# Side-chain replacements in a minibinder against CheW

The surface covered by the starting minibinder on the *Sphingomonas* chemotaxis protein CheW was largely nonpolar, formed by proline-rich loops, neighbouring strands and a helix near the C-terminus. The binder's 65 residues met it with two helices and adjoining loops. All structures and binding outcomes described here were computed, and none was measured.

Target sequence: MTALHLIVRIAGQQVALPAGPVDSVIRIDTISPVPCVPSHIAGLVALRSRVLTIVDCLDSLGLGRSLRTGVQCAVAVTIDGHRYGLLVDAVLDVVTIAEAPRPVDLALSPGWARAACGLVEHDGAALLLLDPAALVAGPAAA

Starting binder sequence: NKKSKKKAKEFIKFLAEFLKLFKENDFSKKVKESAFEAILKIMIKNGFLTESERKDLLDFFDFLL

Structure prediction before any mutation:
Amino acid sequence: MTALHLIVRIAGQQVALPAGPVDSVIRIDTISPVPCVPSHIAGLVALRSRVLTIVDCLDSLGLGRSLRTGVQCAVAVTIDGHRYGLLVDAVLDVVTIAEAPRPVDLALSPGWARAACGLVEHDGAALLLLDPAALVAGPAAA
Amino acid sequence: NKKSKKKAKEFIKFLAEFLKLFKENDFSKKVKESAFEAILKIMIKNGFLTESERKDLLDFFDFLL
Repeated sequence: MTALHLIVRIAGQQVALPAGPVDSVIRIDTISPVPCVPSHIAGLVALRSRVLTIVDCLDSLGLGRSLRTGVQCAVAVTIDGHRYGLLVDAVLDVVTIAEAPRPVDLALSPGWARAACGLVEHDGAALLLLDPAALVAGPAAA
Repeated sequence: NKKSKKKAKEFIKFLAEFLKLFKENDFSKKVKESAFEAILKIMIKNGFLTESERKDLLDFFDFLL
């Protein structure tokens, strides 16, 4: 299952996430905001015995803040021993993509260019493969 | 000086809000420290915090817990 990917929707666009860092897909209704942090950090969620740092993927891509009303869909990931929830519009599918990602040779806005780490083929279309660590890190203070 | 005092006030607000989350839940020290460190790493990457300030906040947080 090393070639497993999640197909998600972010900013209305279908993209792929590598499944390796993914722990689960969760639904979140209450996010505890944390002051004085970069804007792409929506806050914290306490879930059973765990705390997840919630990342607004739309904001991380430089596309404005997501609406954080009602129940939100998040992809729970572990990166370098820390737990995060990546807010996405929807999780659409879990698929095997055996071919190695191709380099991104498309003109992308800065946020997408930072987060994209390749292109993958799914159902006859090329999708951006996003790096969860880049989404978590955010747009950088440059 | 003004920059030091403003930054200290922001850190106190950040710390207070962070600790408030844990008052209603009985999390282990390890879970609390992991969540705190994750946010500090992101703050450094985004220019909100220097490495020296990160070390100070981690030491202070560990002292409180």

The binder's first helix lay along target V34 to V37 and L44, while its second crossed target V51, H82, Y84 and V136. Each design was built from the running best, initially the starting binder, and compared with it.

## F14L and M43L

Under F14L and M43L, predicted affinity for the target went down. Binder F14 had rested against target V34 and V37, and binder M43 against V37. Both replacements altered the cover over the same valine, but the variant could not be placed reliably, and neither could be singled out.

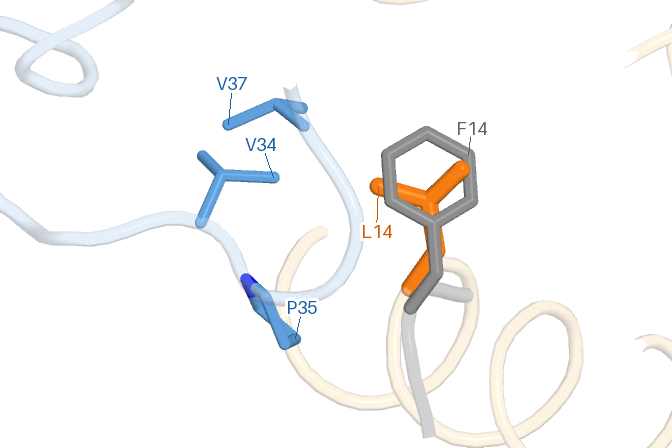
F14L near target V34, P35 and V37, with the old side chain gray, the new one orange and target residues blue. These views use one predicted model apiece and draw its polar contacts as dashes; some don't hold up in repeat predictions, and the text doesn't count them.

## F18Y, E37Q and K45Q

Computationally, the binder carrying F18Y, E37Q and K45Q bound comparably to the running best. Binder Y18 kept the contact with target L44, Q37 eased away from target H82, and position 45 remained peripheral. Binder K41 exchanged its hydrogen bond to H82 for a salt bridge with target D80, so gains and losses may have cancelled.

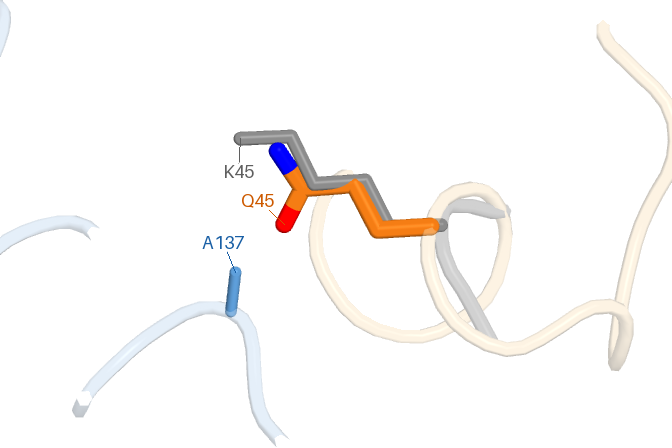
K45Q beside target A137.

## V31M

If V31M were engineered into this binder, the models suggested, the target would find it an essentially unchanged partner. Valine, in the second helix, had lain against target V51, whereas the longer methionine only grazed target S49 and R50. The replacement was not kept.

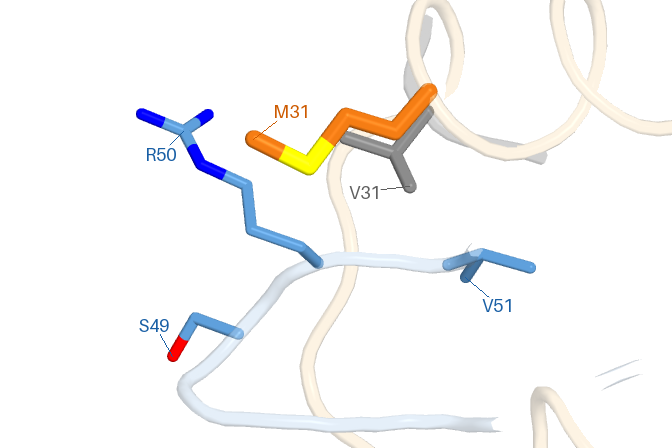
V31M with target S49, R50 and V51.

## L21W and K41Y

With L21W and K41Y, the binder was expected to bind more tightly. In the first helix, tryptophan kept leucine's contact with target L44 and also reached V51. In the second, lysine had hydrogen-bonded to target H82, whereas tyrosine lay among target I79, D80, H82 and Y84 and hydrogen-bonded to D80.

Binder A38 gained a backbone hydrogen bond to Y84, although binder S34 and E37 loosened their hold on H82. The broad rings probably buried more surface, but their contributions were not separated. Both entered the running best.

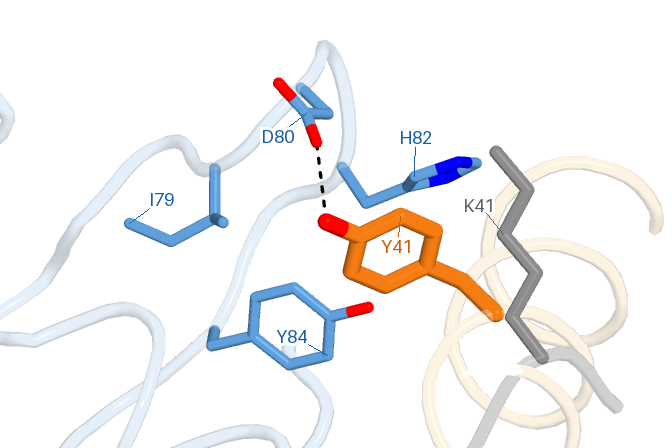
K41Y among target I79, D80, H82 and Y84.

## K45Y

Under K45Y, modelled affinity fell. The lysine, in the second helix, had only brushed target D80 and A137, and the variant had no dependable placement. Such faint contacts did not explain the decline.

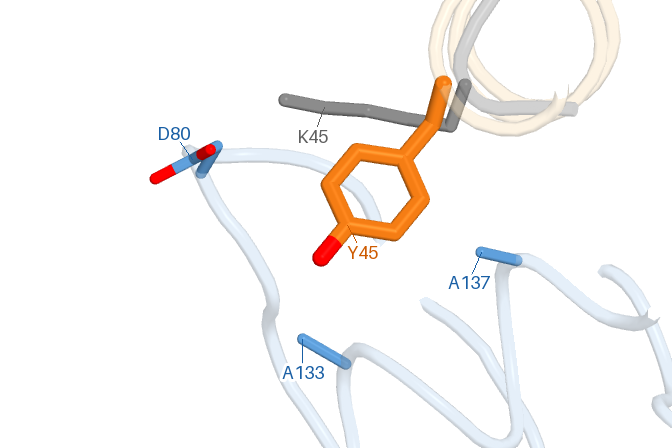
K45Y near target D80, A133 and A137.

## F14W and Y41E

Computationally, the binder carrying F14W and Y41E compared unfavorably with the running best, and its position was uncertain. Tryptophan added bulk where binder F14 had met target V34 and V37. Glutamate removed the tyrosine ring and may have brought a negative charge near target D80. Either could have been responsible.

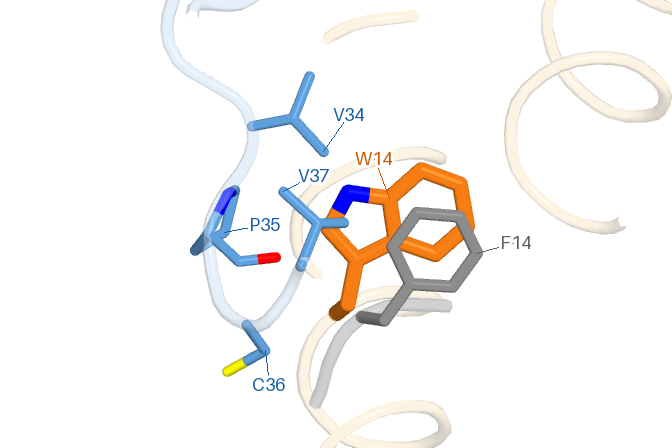
F14W beside target V34, P35, C36 and V37.

## F48Q

With F48Q engineered in, the target was predicted to find the binder a tighter partner. In the running best, this loop phenylalanine had touched target A141; glutamine lay against target P38 instead. Far from the replacement, binder W21 gained contacts with target S32 and A46, including a hydrogen bond to S32. The smaller, polar residue may have let the whole binder settle better, and it was carried forward.

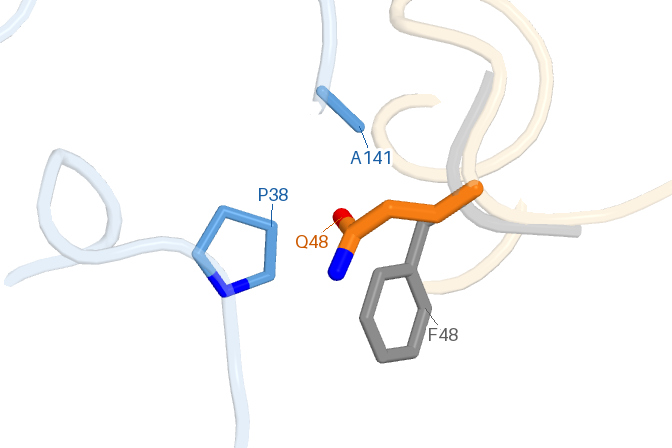
F48Q with target P38 and A141.

## I39L, I42V and N46S

With I39L, I42V and N46S, all in the second helix, the binder was expected to bind less tightly. Binder L39 made firmer contact with target V37, but the shortened V42 no longer reached target V136. Binder S46 preserved the backbone hydrogen bond to target A141, while W21 lost its contacts with target S32 and A46. The cost could not be assigned to any one replacement.

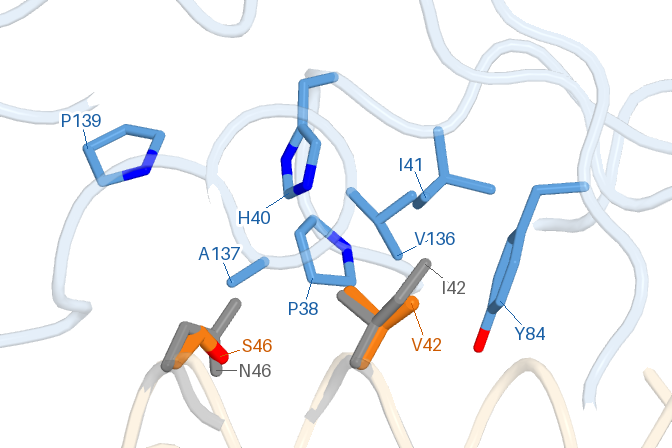
I42V and N46S near target P38, I41, Y84, V136 and A137.

## E17D and N46D

Under E17D and N46D, predicted affinity dropped sharply, and no trustworthy complex emerged. Binder E17 had lain against target P35, and binder N46 had bonded backbone to backbone with target A141. Aspartate shortened the first side chain and charged the second. It also favors helices poorly, which may have contributed.

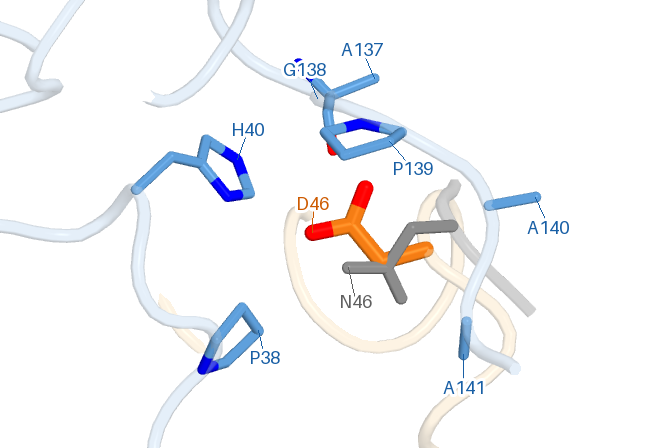
N46D, laid onto the earlier design's pose, near target P38, H40 and A137 to A141.

## F14L, F18D and N46S

Computationally, the binder carrying F14L, F18D and N46S bound far less favorably than the running best. Binder L14 met target C36 in place of V34 and V37, D18 lost the contact with target L44, and S46 kept its backbone bond. Other first-helix contacts shifted as well. A carboxylate facing nonpolar L44 was a plausible, though unisolated, cause.

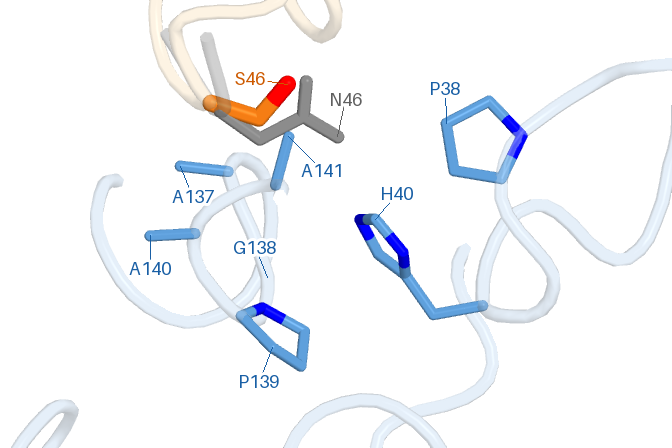
N46S beside target P38, H40 and A137 to A141.

## Y41R and I42L

Were Y41R and I42L engineered into the binder, the target was predicted to find it a much looser partner. Arginine removed the ring that had covered target I79, D80, H82 and Y84, while leucine reshaped the side chain resting on target I41, Y84 and V136. Disturbing these adjacent contacts together was a likely cause, though the model gave no settled complex to confirm it.

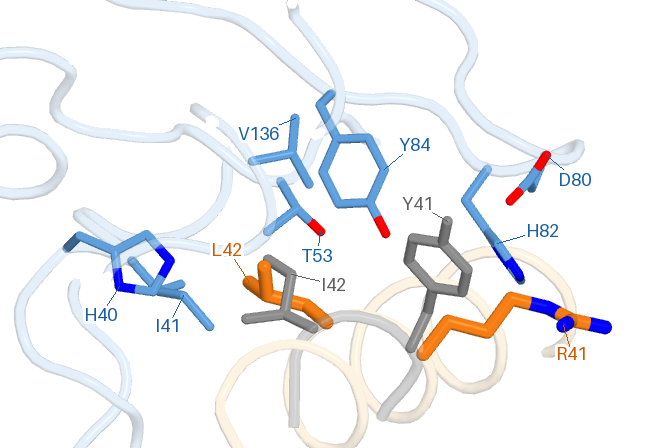
I42L and Y41R, laid onto the earlier design's pose, near target I41, D80, H82, Y84 and V136.

## N46S

With N46S alone, the binder was expected to bind less tightly. The backbone hydrogen bond to target A141 survived, but binder M43 lost contact with target V37. Asparagine's side chain therefore seemed to help seat this end of the helix, and serine may have contributed to both earlier declines involving it.

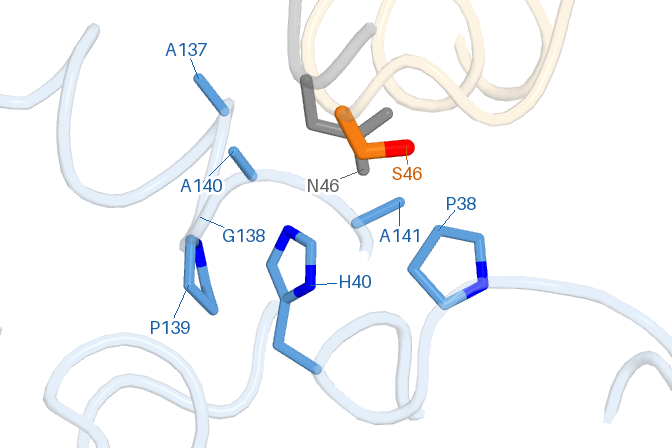
N46S near target P38, H40 and A137 to A141.

## E37F

Under E37F, computed affinity went down. Like the glutamate, the phenylalanine only skimmed target H82, so its ring found little to cover. Elsewhere, binder W21 lost its hydrogen bond to target S32 and its contact with A46, and binder F22 left target V51. The local contacts did not account for these distant losses.

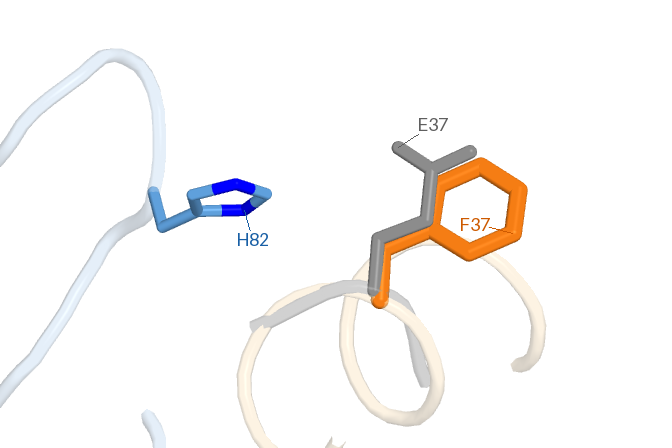
E37F beside target H82.

## E37S, A38L and Y41A

Computationally, the binder carrying E37S, A38L and Y41A compared very poorly with the running best and found no consistent position. Binder E37 had been marginal, but A38 had sat against target H82 and Y84, close enough for a backbone hydrogen bond. Leucine may have crowded that approach, while alanine at 41 gave up tyrosine's ring and hydroxyl.

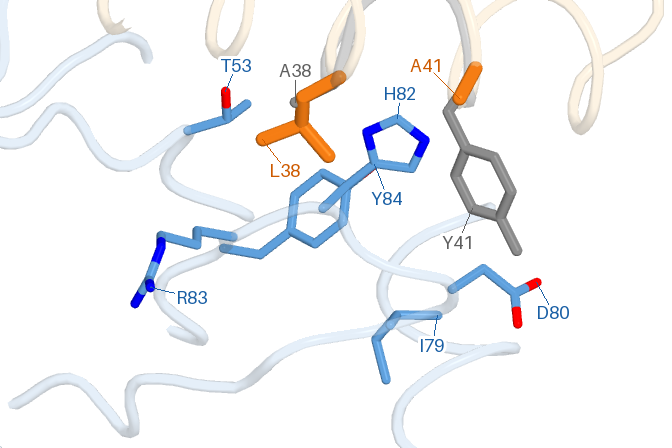
Y41A and A38L, laid onto the earlier design's pose, near target T53, I79, D80, H82 and Y84.

## E17F

If E17F were engineered into the binder, the target would find it a far tighter partner, according to the prediction. Glutamate, in the first helix, had met only target P35; phenylalanine spread across target S32, P33, V34, P35 and L44. Aromatic rings sit well against proline, and this mostly nonpolar patch probably suited one better than a carboxylate. Despite a few contacts lost elsewhere, this design became the running best.

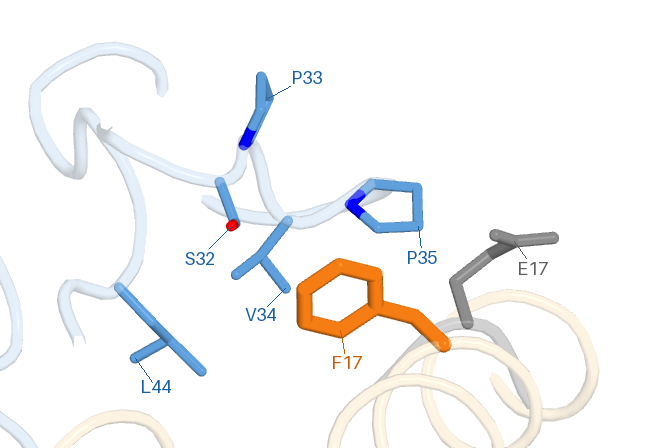
E17F against target S32, P33, V34, P35 and L44.

## V31L, I39K and Q48I

With V31L, I39K and Q48I, the binder was expected to bind much less tightly, and its placement was unresolved. Binder V31 had touched target R50 and V51, and I39 had rested on target V34, L44 and T53. Binder Q48 had hydrogen-bonded to the backbone of target C36, which isoleucine's side chain could not do. Burying lysine at 39 was a plausible penalty, but it was not tested alone.

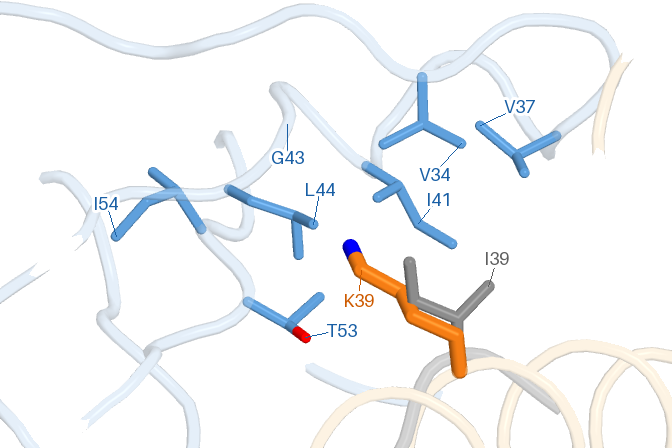
I39K, laid onto the earlier design's pose, near target V34, V37, I41, L44 and T53.

## F14L, F18L and S34E

Under F14L, F18L and S34E, predicted affinity went up. Binder L14 kept target V37 but released V34, L18 hardly reached target L44, and position 34 made no lasting contact before or after. Binder Y41 regained target I79, and K45 settled against target A137. The smaller leucines may have eased the fit around binder F17, although the gain could not be apportioned. All three were kept.

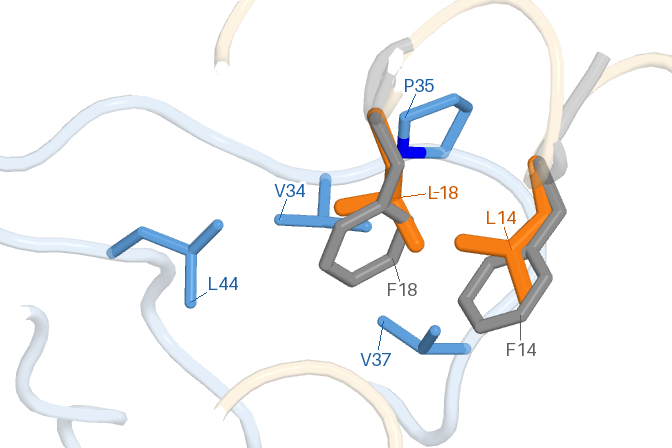
F14L and F18L near target V34, P35, V37 and L44.

## The resulting binder

The overall best carried F14L, E17F, F18L, L21W, S34E, K41Y and F48Q. It was predicted to bind far more tightly than the starting binder, with a confidently modelled interface.

Final binder sequence: NKKSKKKAKEFIKLLAFLLKWFKENDFSKKVKEEAFEAILYIMIKNGQLTESERKDLLDFFDFLL

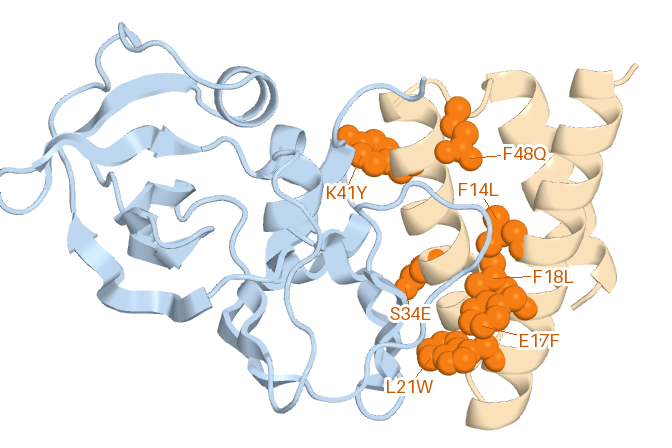
The final complex, with the target pale blue, the binder pale orange and side chains differing from the start as orange spheres.

The predictions favored aromatic side chains where the target offered a broad surface: binder F17 over target P33 to P35, W21 between S32, L44 and V51, and Y41 among I79, D80, H82 and Y84. Binder F27, never replaced, covered target A46 and S49 to V51. Around these, the preferred designs had a small residue at binder position 38, isoleucine at 39 and 42, asparagine at 46 and glutamine at 48. Leucine at 14 was favored only alongside F17, L18 and E34.

The models disfavored rings at the marginal binder positions 37 and 45, and serine at 46. Designs that replaced Y41, or put a charge at 18 or 39 facing the nonpolar surface around target L44, also fared worse, though always with other replacements present.